An antibody Fv against a Nocardiaceae KTSC domain

The starting design was an antibody Fv whose VH and VL loops sat around a short helix and its neighboring loops on a KTSC domain-containing protein from Nocardiaceae. The structures and binding effects described here may be plausible, but all were predicted and none measured.

Starting design: VH: EVQLVESGGGLVQPKGSLKLSCAASGFTFSDYYMNWVRQAPGKGLEWVARIFNKKLNYATYYADSVKDRFTISRDDSQSMLYLQMNNLKTEDTAMYYCVRDNYDFGRGGYPIYLAYWGQGTLVTVSA VL: DIQMTQSTSSLSASLGDRVTISCRASQDISKYLNWYQQKPDGTVKVLIYYASNLDSGVPSRFSGSGSGTDYSLTISNLEQEDIATYFCQQFYGFRLTFGGGTKLEIK

Target: MNLIPIPQSTNVLAAGYEPTTSTLVVEFHKNRRYSYADVPIALFHELTDGHPHPWTRTGPRIKAHVATPIH

Co-folded model of the target and the binder:
Amino acid sequence: MNLIPIPQSTNVLAAGYEPTTSTLVVEFHKNRRYSYADVPIALFHELTDGHPHPWTRTGPRIKAHVATPIH
Amino acid sequence: EVQLVESGGGLVQPKGSLKLSCAASGFTFSDYYMNWVRQAPGKGLEWVARIFNKKLNYATYYADSVKDRFTISRDDSQSMLYLQMNNLKTEDTAMYYCVRDNYDFGRGGYPIYLAYWGQGTLVTVSA
Amino acid sequence: DIQMTQSTSSLSASLGDRVTISCRASQDISKYLNWYQQKPDGTVKVLIYYASNLDSGVPSRFSGSGSGTDYSLTISNLEQEDIATYFCQQFYGFRLTFGGGTKLEIK
């Protein structure tokens, strides 16, 4: 999975999306990654669209999905 | 400037086939999602198919009305979008537009919408 | 698929009127909805993105609102150039769908 850098975020380094499984992967600082199940692709696009404060804007909605820590 | 030029439309009989092409210029084609949208005469807009870019593994999605009959594809080296249309039906008669999404993964900060439309190519399916 | 319903297929209004065009989604689409204008010559442009944001260069008499399943486009102070067909379009999922369109005529 290719992760897209999110340089305007203080909390998120990068995010990726797998369309066949609707799985969002978010990479946080300190090598923390989470997968989120059944995330609509529109939410991945909103997280990665370049607007300021991307995690503040999208994080509560993303965290409503089942999360699994990954490495 | 962004340009999208469709070609390959024409008159075809039911159960026939056509392949539409769209030549793109004025932008880095490989960075963008691409779509086909159609409009039957006197009717509304209907999204037909989307192909994502390499970052999303060139995933493809189709409207139910064309699934298993149409195939969207792209050639990033030639900046070309294609639509292979098989088993054509009279209800496929429409103007077909090549359409680029505005989404660029944050480089321009643009929201996702169908921003750039070609002039269209007419497909007529008639006995 | 997410069905988008514009229950009004055509509207007639007078210059200067305020008009509201409705759009309903078959499920919650979380404001992932755009509004497009198609002029009589067939050209299409976006007016409103993400339910309520005005695209660059679009007159401020256009506005969008809504959440969940129910969305609307409002045109204040109608002008002659607003003769067009208006489409809502969801981008919540992988498969995009348009509403059936609402044709606006000036009487």

Numbering runs sequentially along each chain, and binder residues are marked VH or VL. CDR-H1 and CDR-H3 met the target's helix at His45, CDR-H2 lay over its Ile4, Tyr17 and Pro19, and VL covered its Pro40, Ala42 and Glu46. Each mutation was made on the best design so far, called the reference.

Round 1 tested VH Tyr103Gln in CDR-H3. The tyrosine lay against the target's His45 and Asp49 and hydrogen-bonded to Thr48 and the His45 backbone. The variant scored below the reference. It could not be placed reliably, perhaps because glutamine lacks a broad, flat ring.

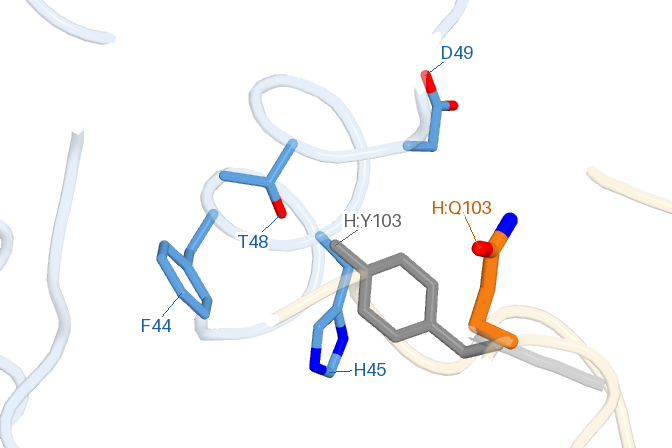
VH Tyr103Gln overlaid on the earlier pose near His45, Thr48 and Asp49, with the old side chain gray, the new one orange and target residues blue. Here and below, any dashes link polar atoms that lie close in one sampled model; the text goes by what most predictions agree on, which may be fewer bonds.

VL Tyr32Arg, in round 2, replaced a CDR-L1 residue that rested on the target's Ala42 and Glu46 and hydrogen-bonded to Glu46 and Arg61. It underperformed in silico. Its pose was uncertain, and a positive charge beside Arg61 may have been unwelcome.

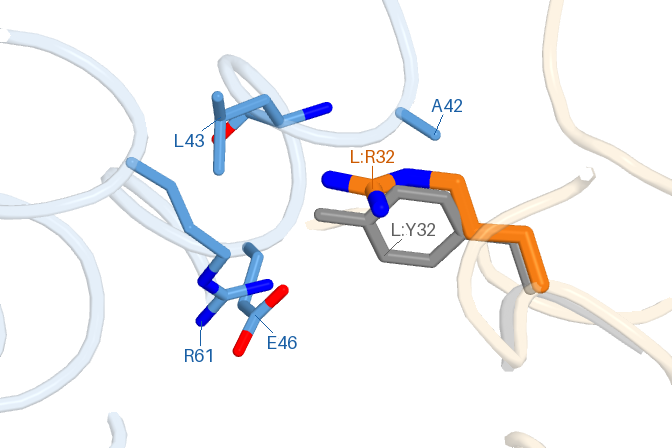
VL Tyr32Arg overlaid on the earlier pose near Ala42, Glu46 and Arg61.

In round 3, VH Leu56Tyr enlarged a CDR-H2 side chain that touched the target's Tyr17 and Pro19. The mutation was computed to be unfavorable. No dependable pose emerged, so crowding by the ring is only a guess.

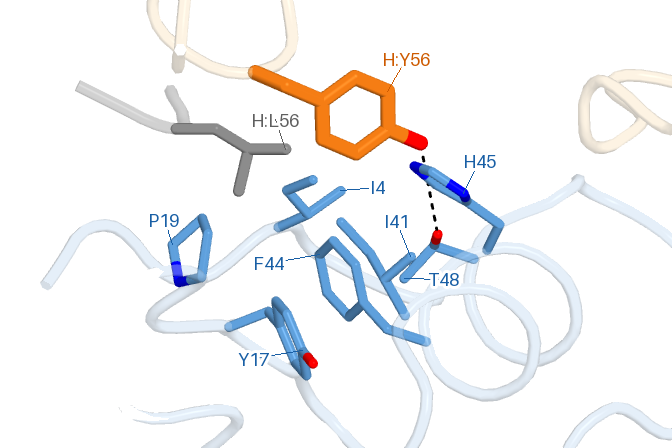
VH Leu56Tyr with the target's Tyr17, Pro19 and Phe44.

Round 4 tried VH Ile112Asp, where the CDR-H3 isoleucine leaned on the target's His45. This outperformed the starting design in silico and became the reference. Aspartate kept the contact and added a hydrogen bond to His45. Elsewhere, VH Tyr61 reached the target's Thr20, while VH Gly106 lost its backbone bond to Thr48. Shedding hydrophobic bulk beside the histidine may have mattered more than the new bond.

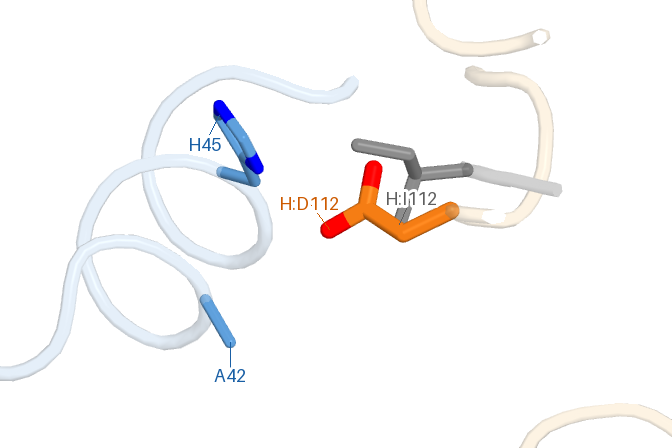
VH Ile112Asp with the target's Ala42 and His45.

VH Gly106Ser, in round 5, added a side chain where CDR-H3 just grazed the target's Asp49 and Gly50. It scored below the reference. Serine made no lasting contact, although the VH Lys55 backbone gained a bond to the target's Asn2. The contacts do not explain the result.

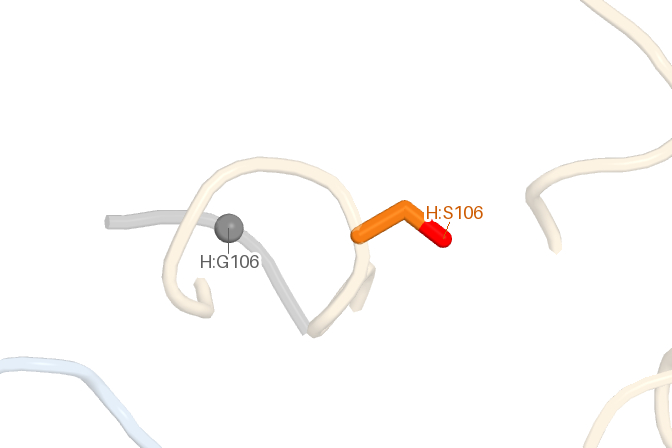
VH Gly106Ser in superposed models, with no target residue near enough to draw.

Round 6 brought VH Gly108Leu, at a CDR-H3 position that made no consistent contact with the target. The variant scored far above the reference and replaced it. Leucine settled against the target's Gly50 and His51, VH Phe105 reached Thr48, and VH Asn57 and the VH Lys55 backbone bonded to Asn2. A hydrophobic side chain probably covered unused loop surface and steadied the wider interface.

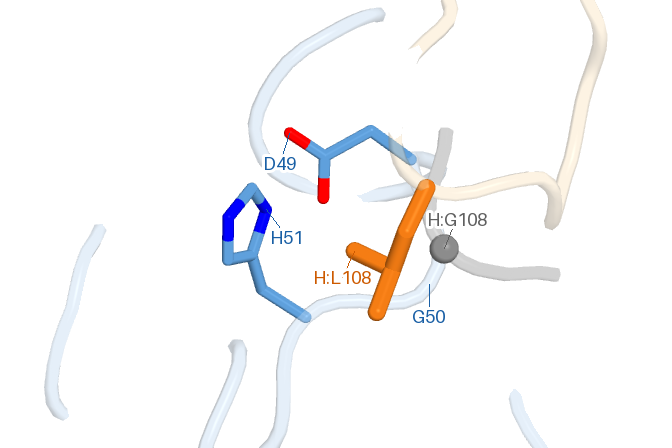
VH Gly108Leu with the target's Asp49, Gly50 and His51.

In round 7, VH Leu108Met altered that contact with the target's Gly50 and His51. The mutation was computed to be neutral, and leucine stayed. Methionine covered the same residues and added a backbone bond to Asp49, suggesting that coverage counted for more than exact shape.

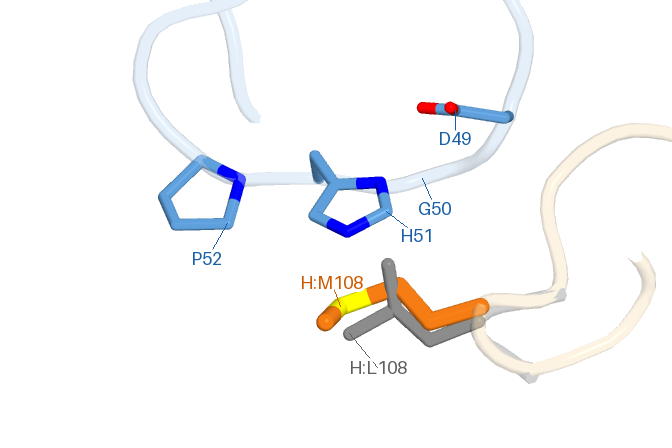
VH Leu108Met with the target's Asp49, Gly50 and His51.

Round 8 replaced the same leucine, still against Gly50 and His51, with VH Leu108Pro. It underperformed by a wide margin in silico. Proline reached only Gly50, while VH Tyr103 lost its hold on the target's Asp49 and VH Phe105 left Thr48. The short, rigid ring probably distorted CDR-H3.

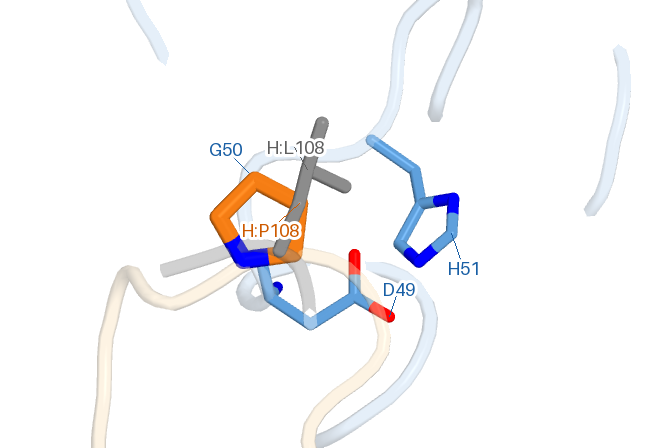
VH Leu108Pro with the target's Asp49, Gly50 and His51.

VH Asp112Pro, in round 9, removed the aspartate that touched and bonded to the target's His45. It scored level with the reference and was not kept. Proline made no stable contact, and VH Arg107 lost a backbone bond to the target's Asp49. Apparently a compact residue could serve here without bonding to His45.

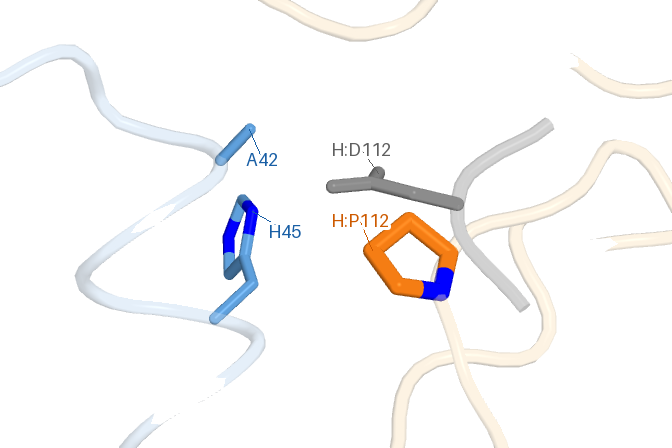
VH Asp112Pro with the target's Ala42 and His45.

Round 10 tested VH Tyr33Glu in CDR-H1, where tyrosine both lay against and hydrogen-bonded to the target's His45. This was computed to be unfavorable. Glutamate found no regular partner and the Fv sat differently, suggesting that the tyrosine helped fix its orientation.

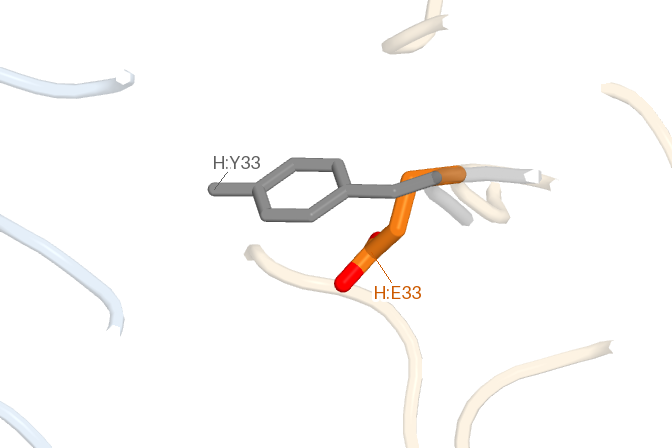
VH Tyr33Glu in superposed models, with no target residue near enough to draw.

Round 11 tried VL Tyr32Trp. The tyrosine now touched the target's Pro40 as well as Ala42 and Glu46, and still bonded to Glu46 and Arg61. The variant scored far below the reference. Tryptophan kept only nonbonded contact with Ala42 and Glu46, and VH lost its bonds to Asn2 and the Phe105 contact with Thr48. The larger ring, lacking a hydroxyl, may have nudged the whole Fv.

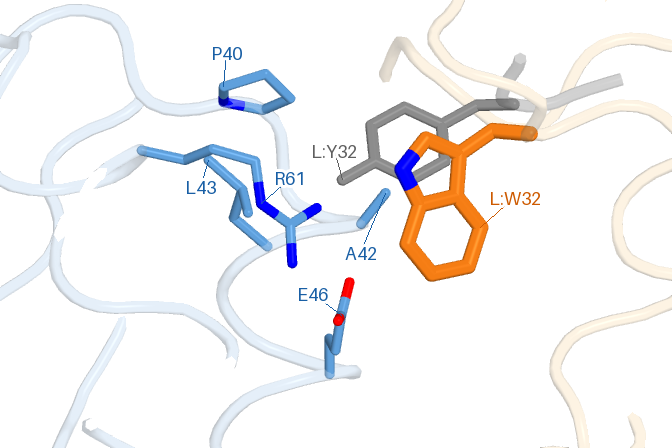
VL Tyr32Trp with the target's Pro40, Ala42, Glu46 and Arg61.

In round 12, VL Tyr32Thr put a small residue in place of that same bridge between Glu46 and Arg61. It underperformed in silico. Threonine touched only the target's Ala42, its hydroxyl presumably too near the backbone to reach the charged pair.

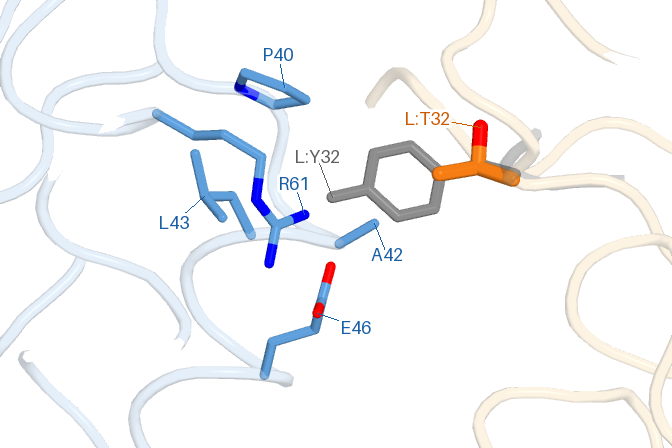
VL Tyr32Thr with the target's Ala42, Glu46 and Arg61.

VH Tyr103Phe, in round 13, removed the hydroxyl from a residue that rested on the target's His45 and Asp49 and bonded to Thr48 and nearby backbone. It performed on a par with the reference in silico, and tyrosine stayed. Phenylalanine kept the ring contacts without the hydrogen bonds, so the ring seemed to do most of the work.

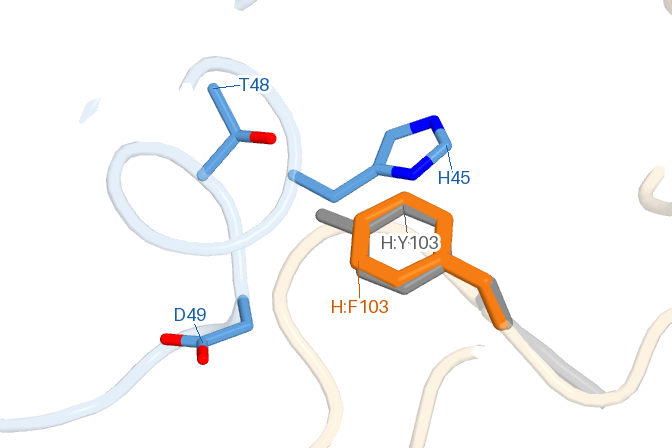
VH Tyr103Phe with the target's His45, Thr48 and Asp49.

Round 14, VH Tyr103Gly, removed the entire side chain from its seat on His45, Thr48 and Asp49. The mutation was computed to be strongly unfavorable. Glycine did not engage the target and the pose changed, consistent with the ring being an anchor.

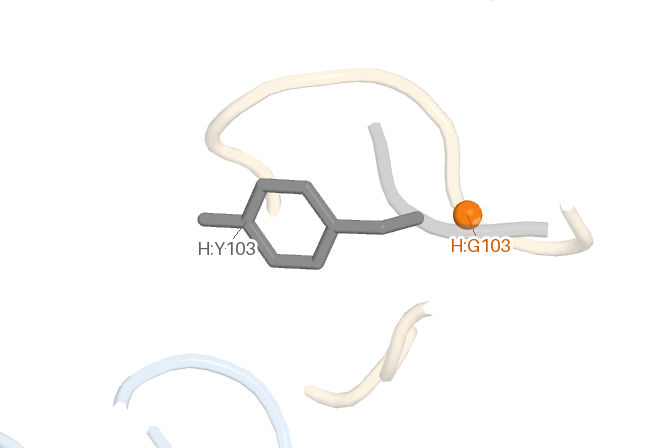
VH Tyr103Gly in superposed models, with no target residue near enough to draw.

Round 15 tested VL Phe94Ser in CDR-L3. The phenylalanine had initially rested on the target's Tyr17, Pro19 and Ile41, but now only brushed Pro19 and Ser22. The variant scored above the reference and took its place. Serine lightly touched the original patch, and VL Tyr92 gained backbone bonds to the target's Ile41 and Ala42, though VH Arg107 lost its bond to Asp49. Less bulk probably let CDR-L3 approach the start of the helix.

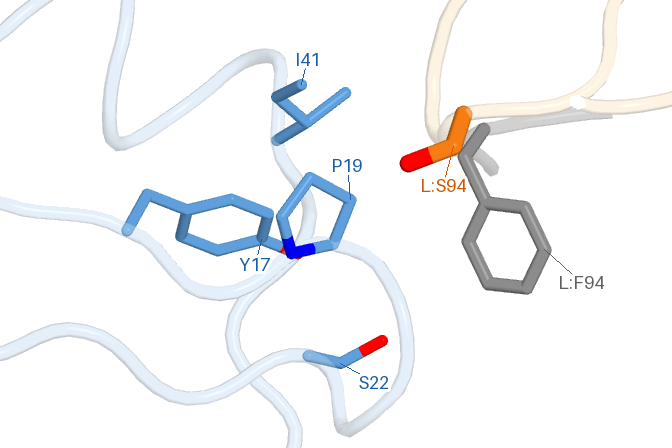
VL Phe94Ser with the target's Tyr17, Pro19, Ser22 and Ile41.

In round 16, VH Leu108Ile changed the branching of the side chain against the target's Gly50 and His51. It was computed to make little difference and was not adopted. Isoleucine covered both residues, again suggesting tolerance for similarly sized hydrophobic groups.

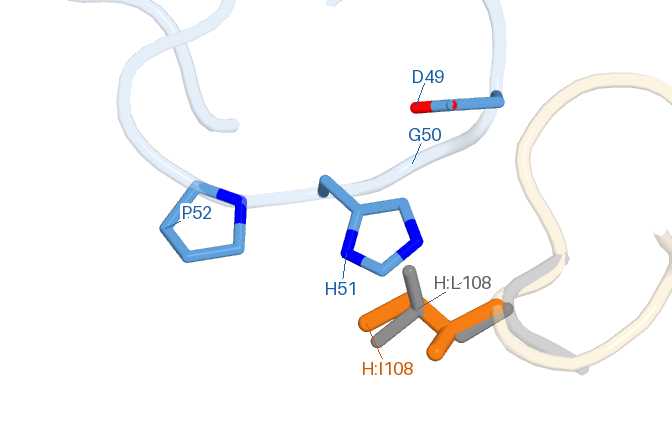
VH Leu108Ile with the target's Gly50, His51 and Pro52.

Round 17 tried VH Asp112Leu, replacing the aspartate bonded to the target's His45. It underperformed badly in silico. Leucine only skimmed His45, VH Phe105 came into contact with that histidine, and VL Tyr32 no longer lay against Glu46. As with the original isoleucine, hydrophobic bulk seemed to fit poorly here.

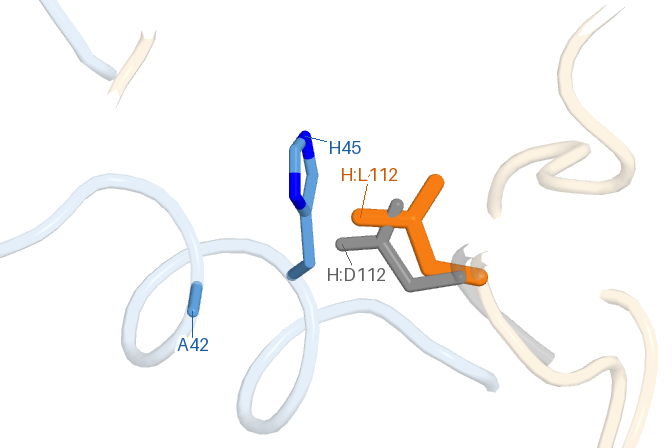
VH Asp112Leu with the target's Ala42 and His45.

The best design was the reference from round 15, carrying VH Gly108Leu/Ile112Asp and VL Phe94Ser. It scored far above the starting design, and its interface was predicted with confidence.

Final design: VH: EVQLVESGGGLVQPKGSLKLSCAASGFTFSDYYMNWVRQAPGKGLEWVARIFNKKLNYATYYADSVKDRFTISRDDSQSMLYLQMNNLKTEDTAMYYCVRDNYDFGRLGYPDYLAYWGQGTLVTVSA VL: DIQMTQSTSSLSASLGDRVTISCRASQDISKYLNWYQQKPDGTVKVLIYYASNLDSGVPSRFSGSGSGTDYSLTISNLEQEDIATYFCQQFYGSRLTFGGGTKLEIK

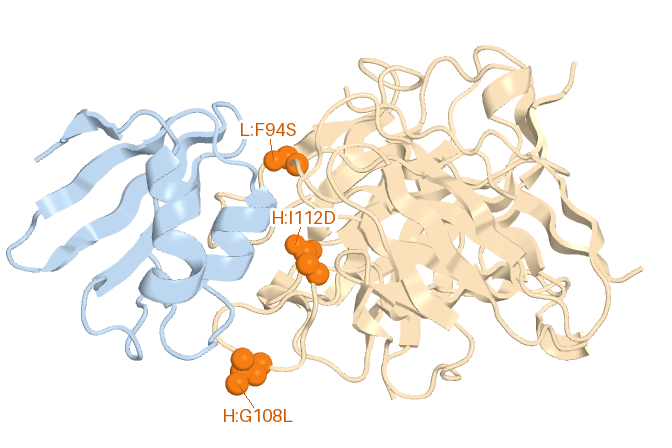
The final complex, with the target pale blue, the binder pale orange and the mutated side chains as orange spheres.

Overall, the predictions favored a binder that surrounded the target's His45 with an aromatic ring at VH 103, tyrosine at VH 33 and a compact aspartate or proline at VH 112. The target's Glu46 and Arg61 were best met by tyrosine at VL 32, and its Gly50 and His51 by leucine, isoleucine or methionine at VH 108. Serine at VL 94 appeared to leave room for backbone bonds to the helix, while VH Leu56 and VH Gly106 were preferred to the one alternative tried at each. The predictions argued against removing the rings at VH 33 or VH 103, exchanging VL Tyr32 for arginine, tryptophan or threonine, placing glycine or proline at VH 108, and putting a bulky aliphatic side chain at VH 112.